# Mutations in a helical minibinder against an EthD domain-containing protein

The starting design was a 74-residue minibinder that laid two helices across a mostly helical surface of its target, an EthD domain-containing protein. All structures and binding effects described here were predicted, not measured.

Target sequence: MNTEKFVRVTMLFKKNPGMSDERFNEYWAHIHGPLCIDWMKRYGILKCAQKHINKDGMKHLATTLPAWPLSTFDAIEDFYVRELKDFTDAILDDFYQNTLLPDAGVFADAASIFLSVGEDYIVVDDGKVIEQHERDYHCA

Starting design: MTEKDREALEIYREIRAAVRERIRANARALRRLERRAGGNLSPSDREQYESGGRLLKREERKLSRKIRKLEAKA

Predicted starting complex, target first:
Amino acid sequence: MNTEKFVRVTMLFKKNPGMSDERFNEYWAHIHGPLCIDWMKRYGILKCAQKHINKDGMKHLATTLPAWPLSTFDAIEDFYVRELKDFTDAILDDFYQNTLLPDAGVFADAASIFLSVGEDYIVVDDGKVIEQHERDYHCA
Amino acid sequence: MTEKDREALEIYREIRAAVRERIRANARALRRLERRAGGNLSPSDREQYESGGRLLKREERKLSRKIRKLEAKA
Repeated sequence: MNTEKFVRVTMLFKKNPGMSDERFNEYWAHIHGPLCIDWMKRYGILKCAQKHINKDGMKHLATTLPAWPLSTFDAIEDFYVRELKDFTDAILDDFYQNTLLPDAGVFADAASIFLSVGEDYIVVDDGKVIEQHERDYHCA
Repeated sequence: MTEKDREALEIYREIRAAVRERIRANARALRRLERRAGGNLSPSDREQYESGGRLLKREERKLSRKIRKLEAKA
């Protein structure tokens, strides 16, 4: 799938205080994620990816690359949509507001949620250089 | 039962309790919306809640099977 054609919305958040990493990961991946499927399909979410923090990987980075501080977010989630309005309509949906958002409260600290929006510019994909792009960022 | 099994049992029981509460809360939300709509809630809106409830119930059953399996080791 050429994701450069789509809008990418990224959600970043922390897990609820006192919740173990194991409970957080299990609930998010196996309960909350599936609970969101019909809602995502209804609003035309083309791809949704959950990034679960790899604790051993974070320790390895801290040891081998100490010049760069690590992110403090516990989670990053990406949504790909045809246009931003599809995402914002999905968030304003009654089922999302009444069921999915409260369900996220089981594992996520709602006060910690950050959003960003942008578009992919894919430089290398599966080890291959991408030479044709949807957008051109050359300065005049 | 091993220490690892006890830890798993605790985790599964806590997750199941959370899932059971979400089942109840989802059902309450649907009933509120039905009352607000006066019986005119769209089939699509109703199906989202019903599908979510079915999914949560399936997950509760999976957790219950895992819990029973661990409890049988005691």

On binder helix 1, I11 and E14 met target R23, I15 and V19 rested against target E26 and I31, and R22 formed a salt bridge with target D103. On helix 2, L55 and L56 covered target L35, Q48 and Y49 lay against target F95, and D45 paired with target R42. Each variant was made from, and compared with, the working design, meaning the best one so far. All mutations were in the binder.

## L33A

L33, on helix 1, only grazed target N98. Trimming it to alanine left predicted affinity essentially unchanged, and the starting design was retained. A33 made no lasting contact, and binder Y12 lost its contact with target E26, suggesting that neither interaction contributed much.

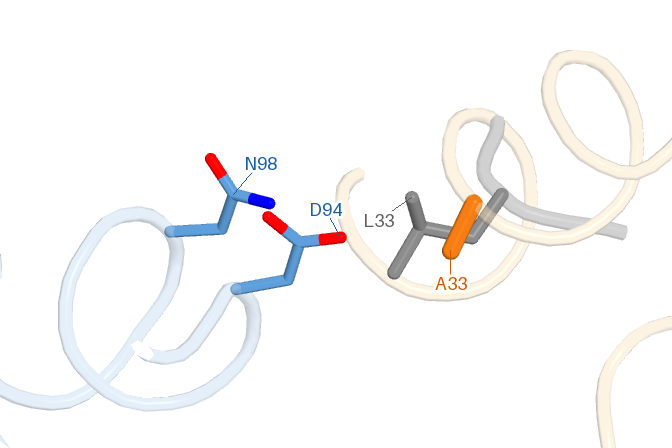
L33A beside target D94 and N98, with the old side chain in gray, the new one in orange and target residues in blue. These views use one predicted model apiece and draw its polar contacts as dashes; the discussion ignores those that don't recur across predictions.

## A18W

A18, on helix 1, lay just within reach of target Y27 and V106. Tryptophan here was expected to enhance affinity, and A18W entered the working design. W18 nestled against target M19, R23, Y27 and V106. Its broad indole ring probably buried surface that a methyl group had left uncovered.

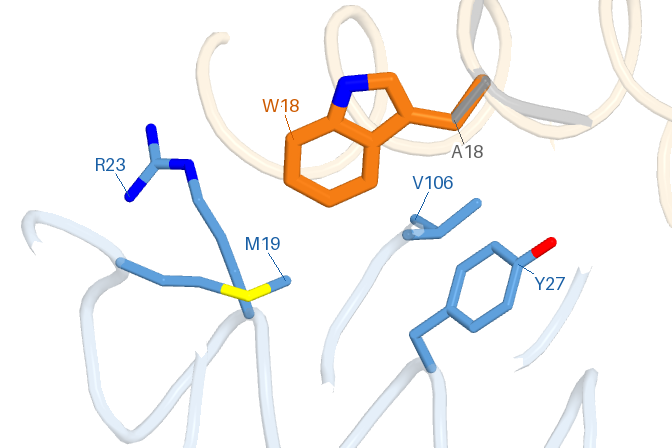
A18W with target M19, R23, Y27 and V106.

## Q48R

Q48, on helix 2, lay against target R42 and F95. The mutation to arginine was expected to reduce affinity and was set aside. No reliable binding pose emerged, so the new contacts were unknown, although repulsion from the positively charged target R42 was a plausible cause.

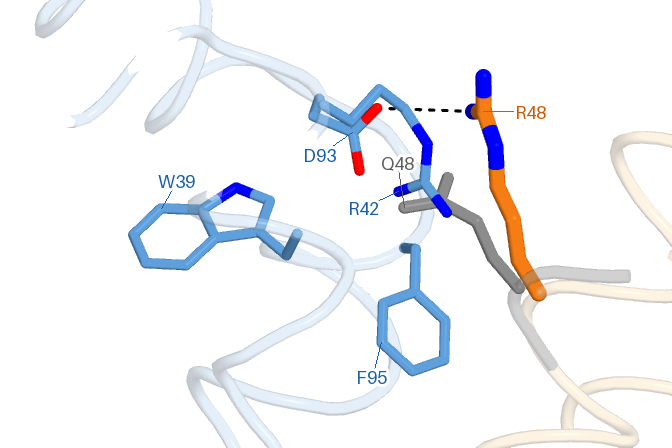
Q48R near target W39, R42, D93 and F95.

## Y12H/Q48S

This variant altered both helices, replacing Y12, which touched target E26, and Q48, which met target R42 and F95. A large reduction in affinity was predicted, and neither mutation was kept. The complex could not be modelled with confidence. Both side chains became smaller and may have lost packing, but their effects could not be separated.

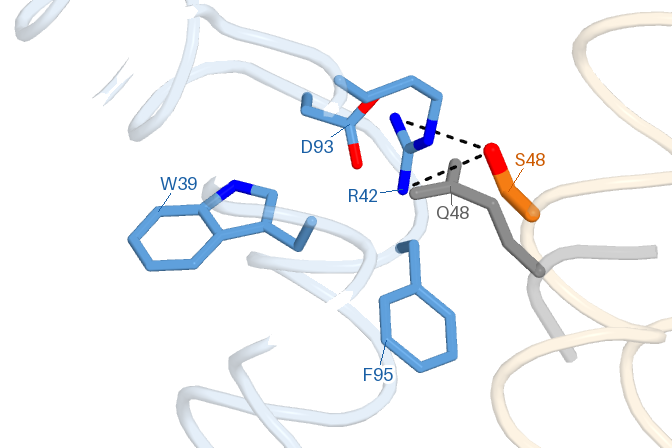
Q48S with target W39, R42, D93 and F95.

## I11W

I11, on helix 1, rested on target E22 and R23. Tryptophan in its place was expected to reduce affinity sharply, so isoleucine stayed. The variant had no dependable pose. Perhaps a position already in contact with the target helix lacked room for so large a ring.

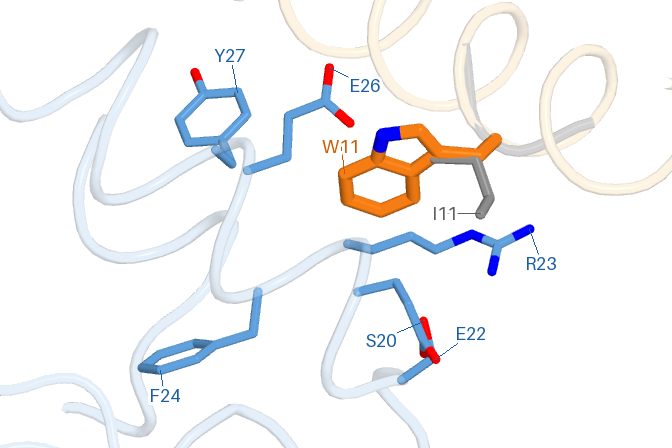
I11W laid onto the earlier design's pose, with target residues including E22, R23, E26 and Y27.

## L33Q/Q48Y

L33, at the fringe near target N98, became glutamine, while Q48, against target R42 and F95, became tyrosine. Together they were expected to reduce affinity greatly and were dropped. The binder's placement was uncertain. The earlier tolerance of L33A cast suspicion on the bulky Y48, although glutamine at position 33 was not tested alone.

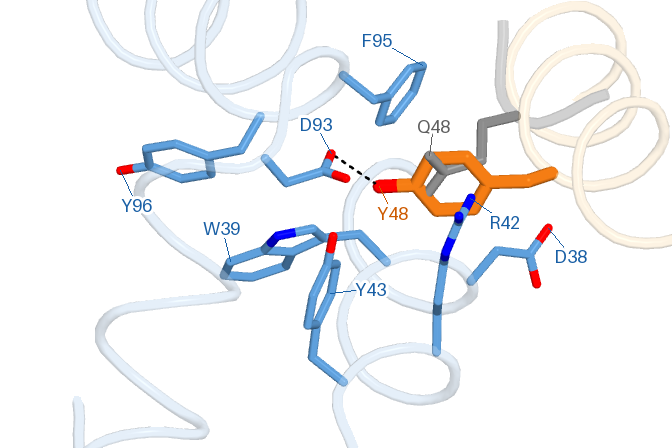
Q48Y among target residues including D38, W39, R42 and F95.

## E14D

E14, on helix 1, leaned on target R23 and formed a salt bridge with it. Shortening it to aspartate was expected to enhance affinity substantially, and E14D joined A18W in the working design. D14 made the same kinds of contact, so these did not explain the gain. With one fewer rotatable bond, aspartate may have given up less freedom on forming the ion pair.

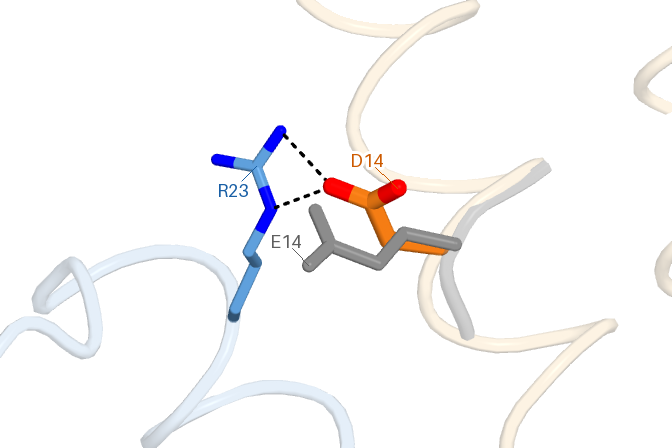
E14D beside target R23.

## R22E/G52S

R22, on helix 1, paired with target D103, hydrogen-bonded to the backbone of target T99 and lay along target P102 and V106. G52, on helix 2, scarcely reached target L35. The double mutation was expected to reduce affinity severely and was rejected.

E22 placed a negative charge near target D103, without the salt bridge or backbone hydrogen bond, while S52 touched target F95. Binder I15 gained contact with target R23, but binder N26 lost its packing against target T99, and binder Y49 its hydrogen bond to the backbone of target D94. Charge reversal seemed the likeliest cause, though a contribution from G52S could not be excluded.

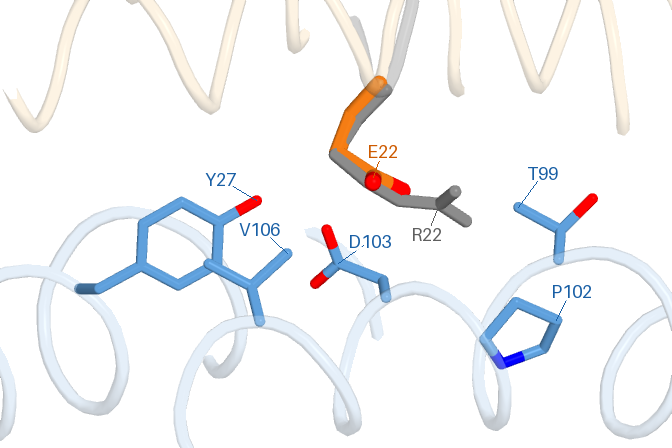
R22E with target Y27, T99, P102, D103 and V106.

## L56A/L63G

On helix 2, L56 covered target L35, while L63 only brushed target E26. Predicted affinity fell steeply when they became alanine and glycine, and both leucines were retained. No trustworthy pose was obtained. Alanine may have sacrificed a hydrophobic contact, and glycine may have loosened the helix.

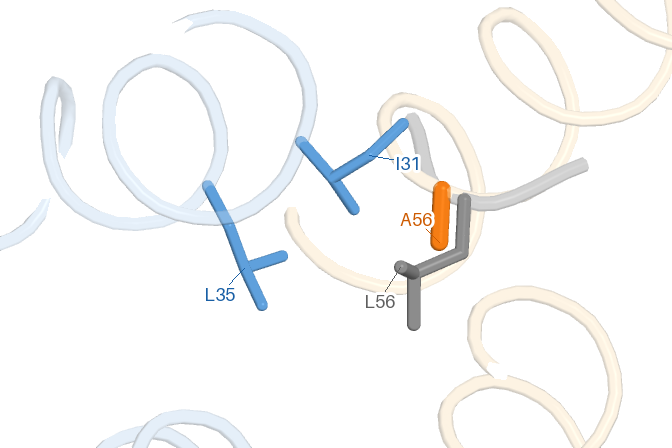
L56A laid onto the earlier design's pose, with target I31 and L35.

## D45I

D45, on helix 2, formed a salt bridge with target R42. Isoleucine was expected to reduce affinity markedly and was not adopted. I45 found no steady partner on the target, suggesting that an ion pair had been lost with nothing to replace it.

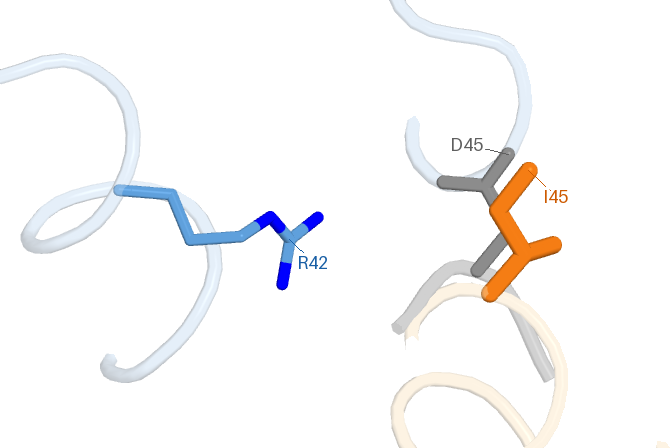
D45I beside target R42.

## S44I/L55T

On helix 2, S44 made only glancing contact with target R42, and L55 lay over target P34 and L35. The pair of mutations was expected to enhance affinity, and both were carried forward with A18W and E14D.

I44 now rested against target R42, while T55 kept the contact with target P34 alone. Binder Q48 shifted from target R42 to W39, and binder D45 came near the similarly charged target D93. Packing along the arginine side chain may have outweighed that repulsion, but neither mutation could be credited separately.

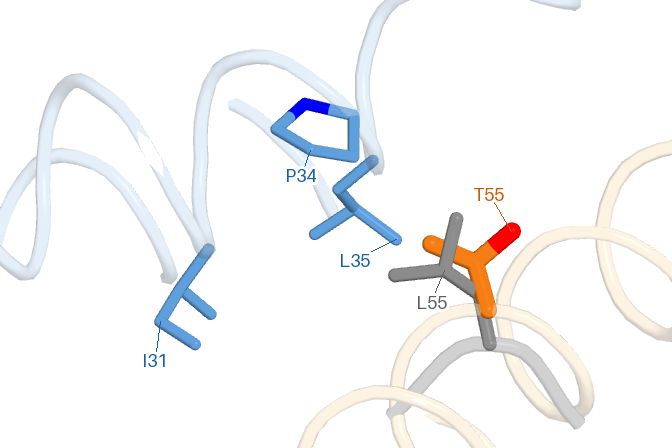
L55T with target I31, P34 and L35.

## I11Q/Q48W

I11 touched target E22 and R23, and Q48 now lay against target W39 and F95. Replacing them with glutamine and tryptophan was expected to reduce affinity greatly, leaving the working design unchanged. The binder could not be placed reliably. Lost hydrophobic packing at position 11, crowding at position 48, or both could have been responsible.

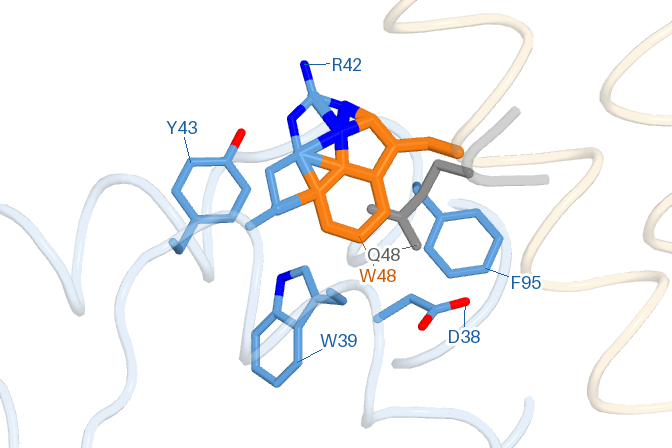
Q48W with target D38, W39, R42, Y43 and F95.

## D45W

D45 still paired with target R42, though it now sat close to target D93. With tryptophan there, a large reduction in affinity was expected, and aspartate remained. W45 lay against target R42 but could not form a salt bridge. Binder I44 lost its contact with that arginine, and binder Q48 traded contact with target W39 for a hydrogen bond to target R42. As with D45I, a hydrophobic side chain appeared to be a poor substitute for the charge.

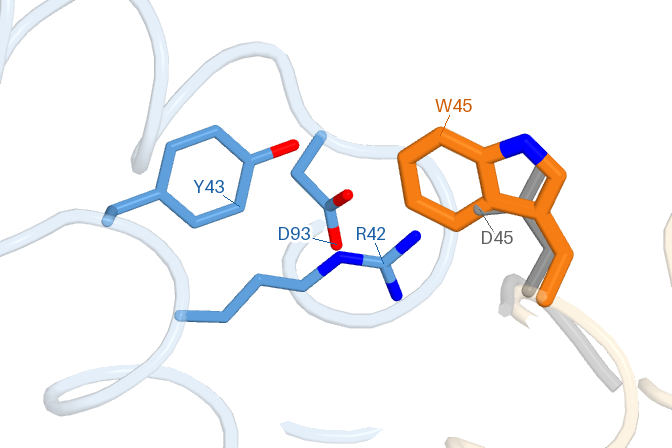
D45W near target R42, Y43 and D93.

## N26Y

N26, on helix 1, both touched and hydrogen-bonded to target T99. Tyrosine was expected to reduce affinity and was not kept. Y26 reached target L35, F95 and T99, and binder Q48, Y49 and T55 also gained contacts. However, the hydrogen bond disappeared, and binder I44 and D45 both disengaged from target R42. The added packing apparently did not repay these losses.

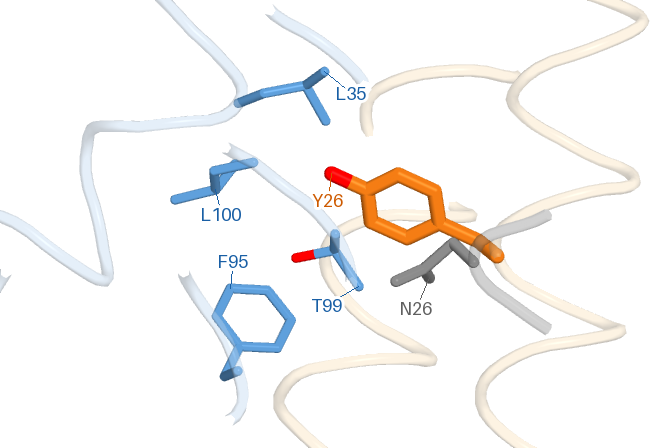
N26Y with target L35, F95, T99 and L100.

## Q48M

Q48, resting on target W39 and F95, was changed to methionine. No appreciable change in affinity was expected, so the working design kept glutamine. M48 retained both contacts and also reached target D38 and R42. Being uncharged, unbranched and similar in length to glutamine, methionine probably fitted the same space.

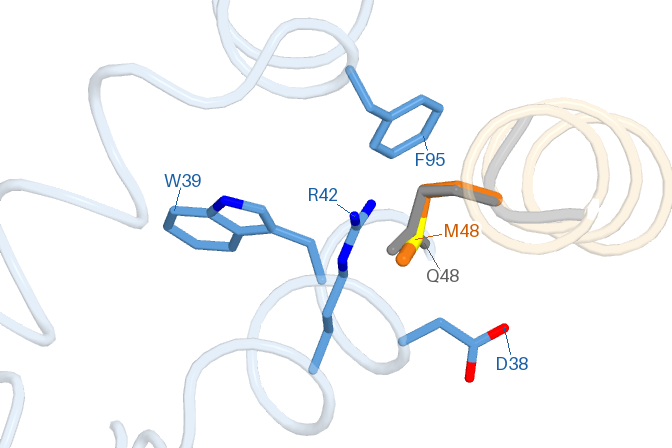
Q48M with target D38, W39, R42 and F95.

## D14T/E59D

D14 formed a salt bridge with target R23, while E59, on helix 2, leaned on target I31. This variant was expected to reduce affinity strongly and was discarded. T14 touched target R23 without pairing charges, and binder E10 took up a salt bridge to it instead. D59 still reached target I31. The ion pair from position 14 may have been hard to replace, although shortening residue 59 could also have mattered.

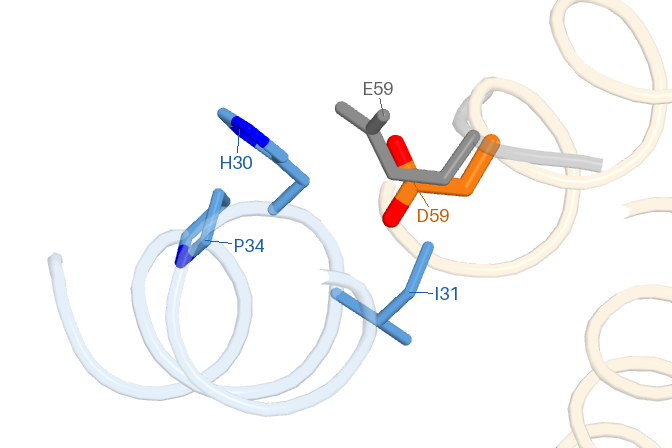
E59D beside target H30, I31 and P34.

## T55S

T55 sat against target P34. Serine lacks only a methyl group by comparison, yet it was expected to reduce affinity sharply, and threonine stayed. S55 merely skimmed target P34 and L35. Further away, binder I15 lost contact with target I31, binder R22 lost its hydrogen bond to target T99, and binder Y49 no longer lay against target N98. The methyl group may therefore have helped seat the whole binder.

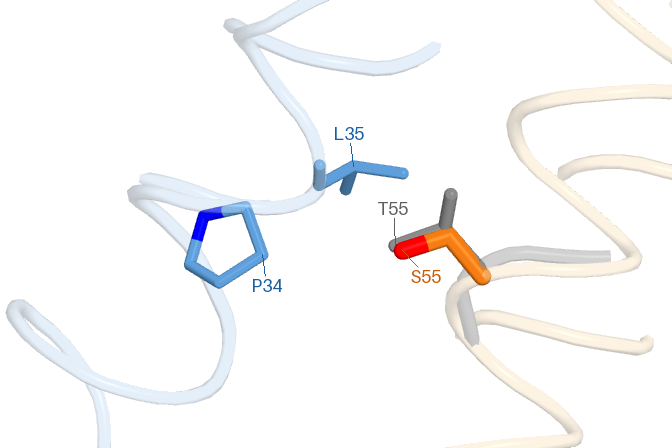
T55S with target P34 and L35.

## L56R

L56 made a hydrophobic contact with target L35. Arginine brought a large predicted reduction in affinity and was rejected. No convincing pose was found, but burying a charge against leucine would probably be costly. Together with L56A/L63G, this suggested a need for a sizeable nonpolar side chain here.

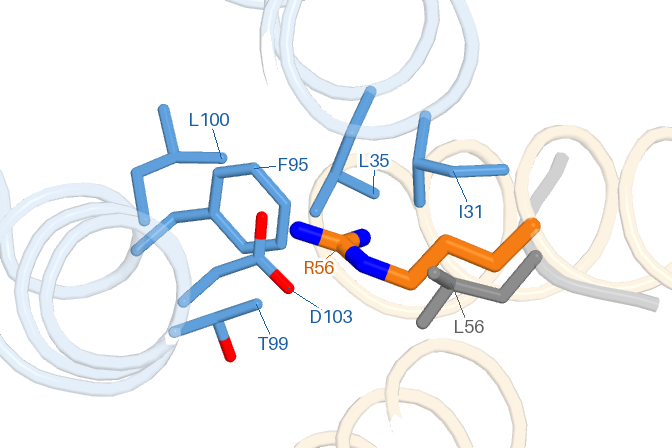
L56R laid onto the earlier design's pose, with target residues including I31, L35, F95 and D103.

## The design with E14D/A18W/S44I/L55T

The best design overall carried E14D/A18W/S44I/L55T. Its interface was modelled with confidence, and its mutations together were expected to enhance affinity greatly over the starting design.

Final design: MTEKDREALEIYRDIRAWVRERIRANARALRRLERRAGGNLSPIDREQYESGGRTLKREERKLSRKIRKLEAKA

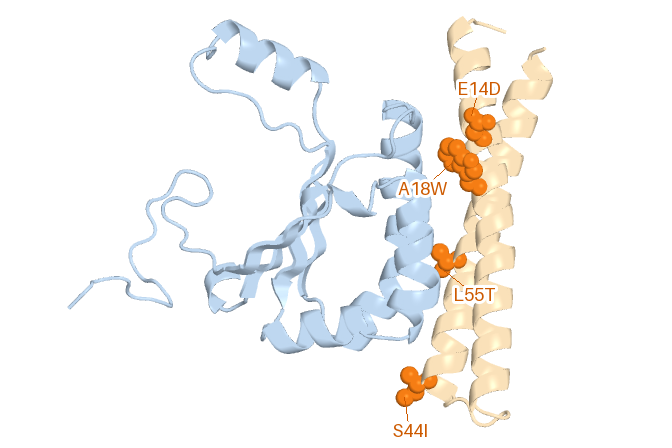
The final complex, with the target in pale blue, the binder in pale orange and the side chains that differ from the start as orange spheres.

## What this target wants from a binder

The predictions favored complementary charges at three sites: binder D14 against target R23, binder R22 against target D103, and binder D45 against target R42. Aspartate was preferred to glutamate at position 14. Every variant that removed one of these charges fared much worse, although only at position 45 was the removal tested alone.

Around these ion pairs, the predictions favored side chains matched to the available space. On helix 1, that meant tryptophan at position 18 against target M19, R23, Y27 and V106, isoleucine at 11, and asparagine at 26 to hydrogen-bond with target T99. On helix 2, it meant leucine at 56 over target L35, glutamine or methionine at 48 beside target W39 and F95, and I44 together with T55, against target R42 and P34 respectively. Binder Y49 and S51 also supplied hydrogen bonds but were never varied.

The predictions disfavored tryptophan at binder position 11, tyrosine at 26, hydrophobic residues at 45, arginine at 48 or 56, and serine at 55. Aromatic residues and serine at 48 were also suspect, though they appeared only in double mutants. Added bulk seemed useful where it filled open space, and unhelpful where it displaced a salt bridge or hydrogen bond.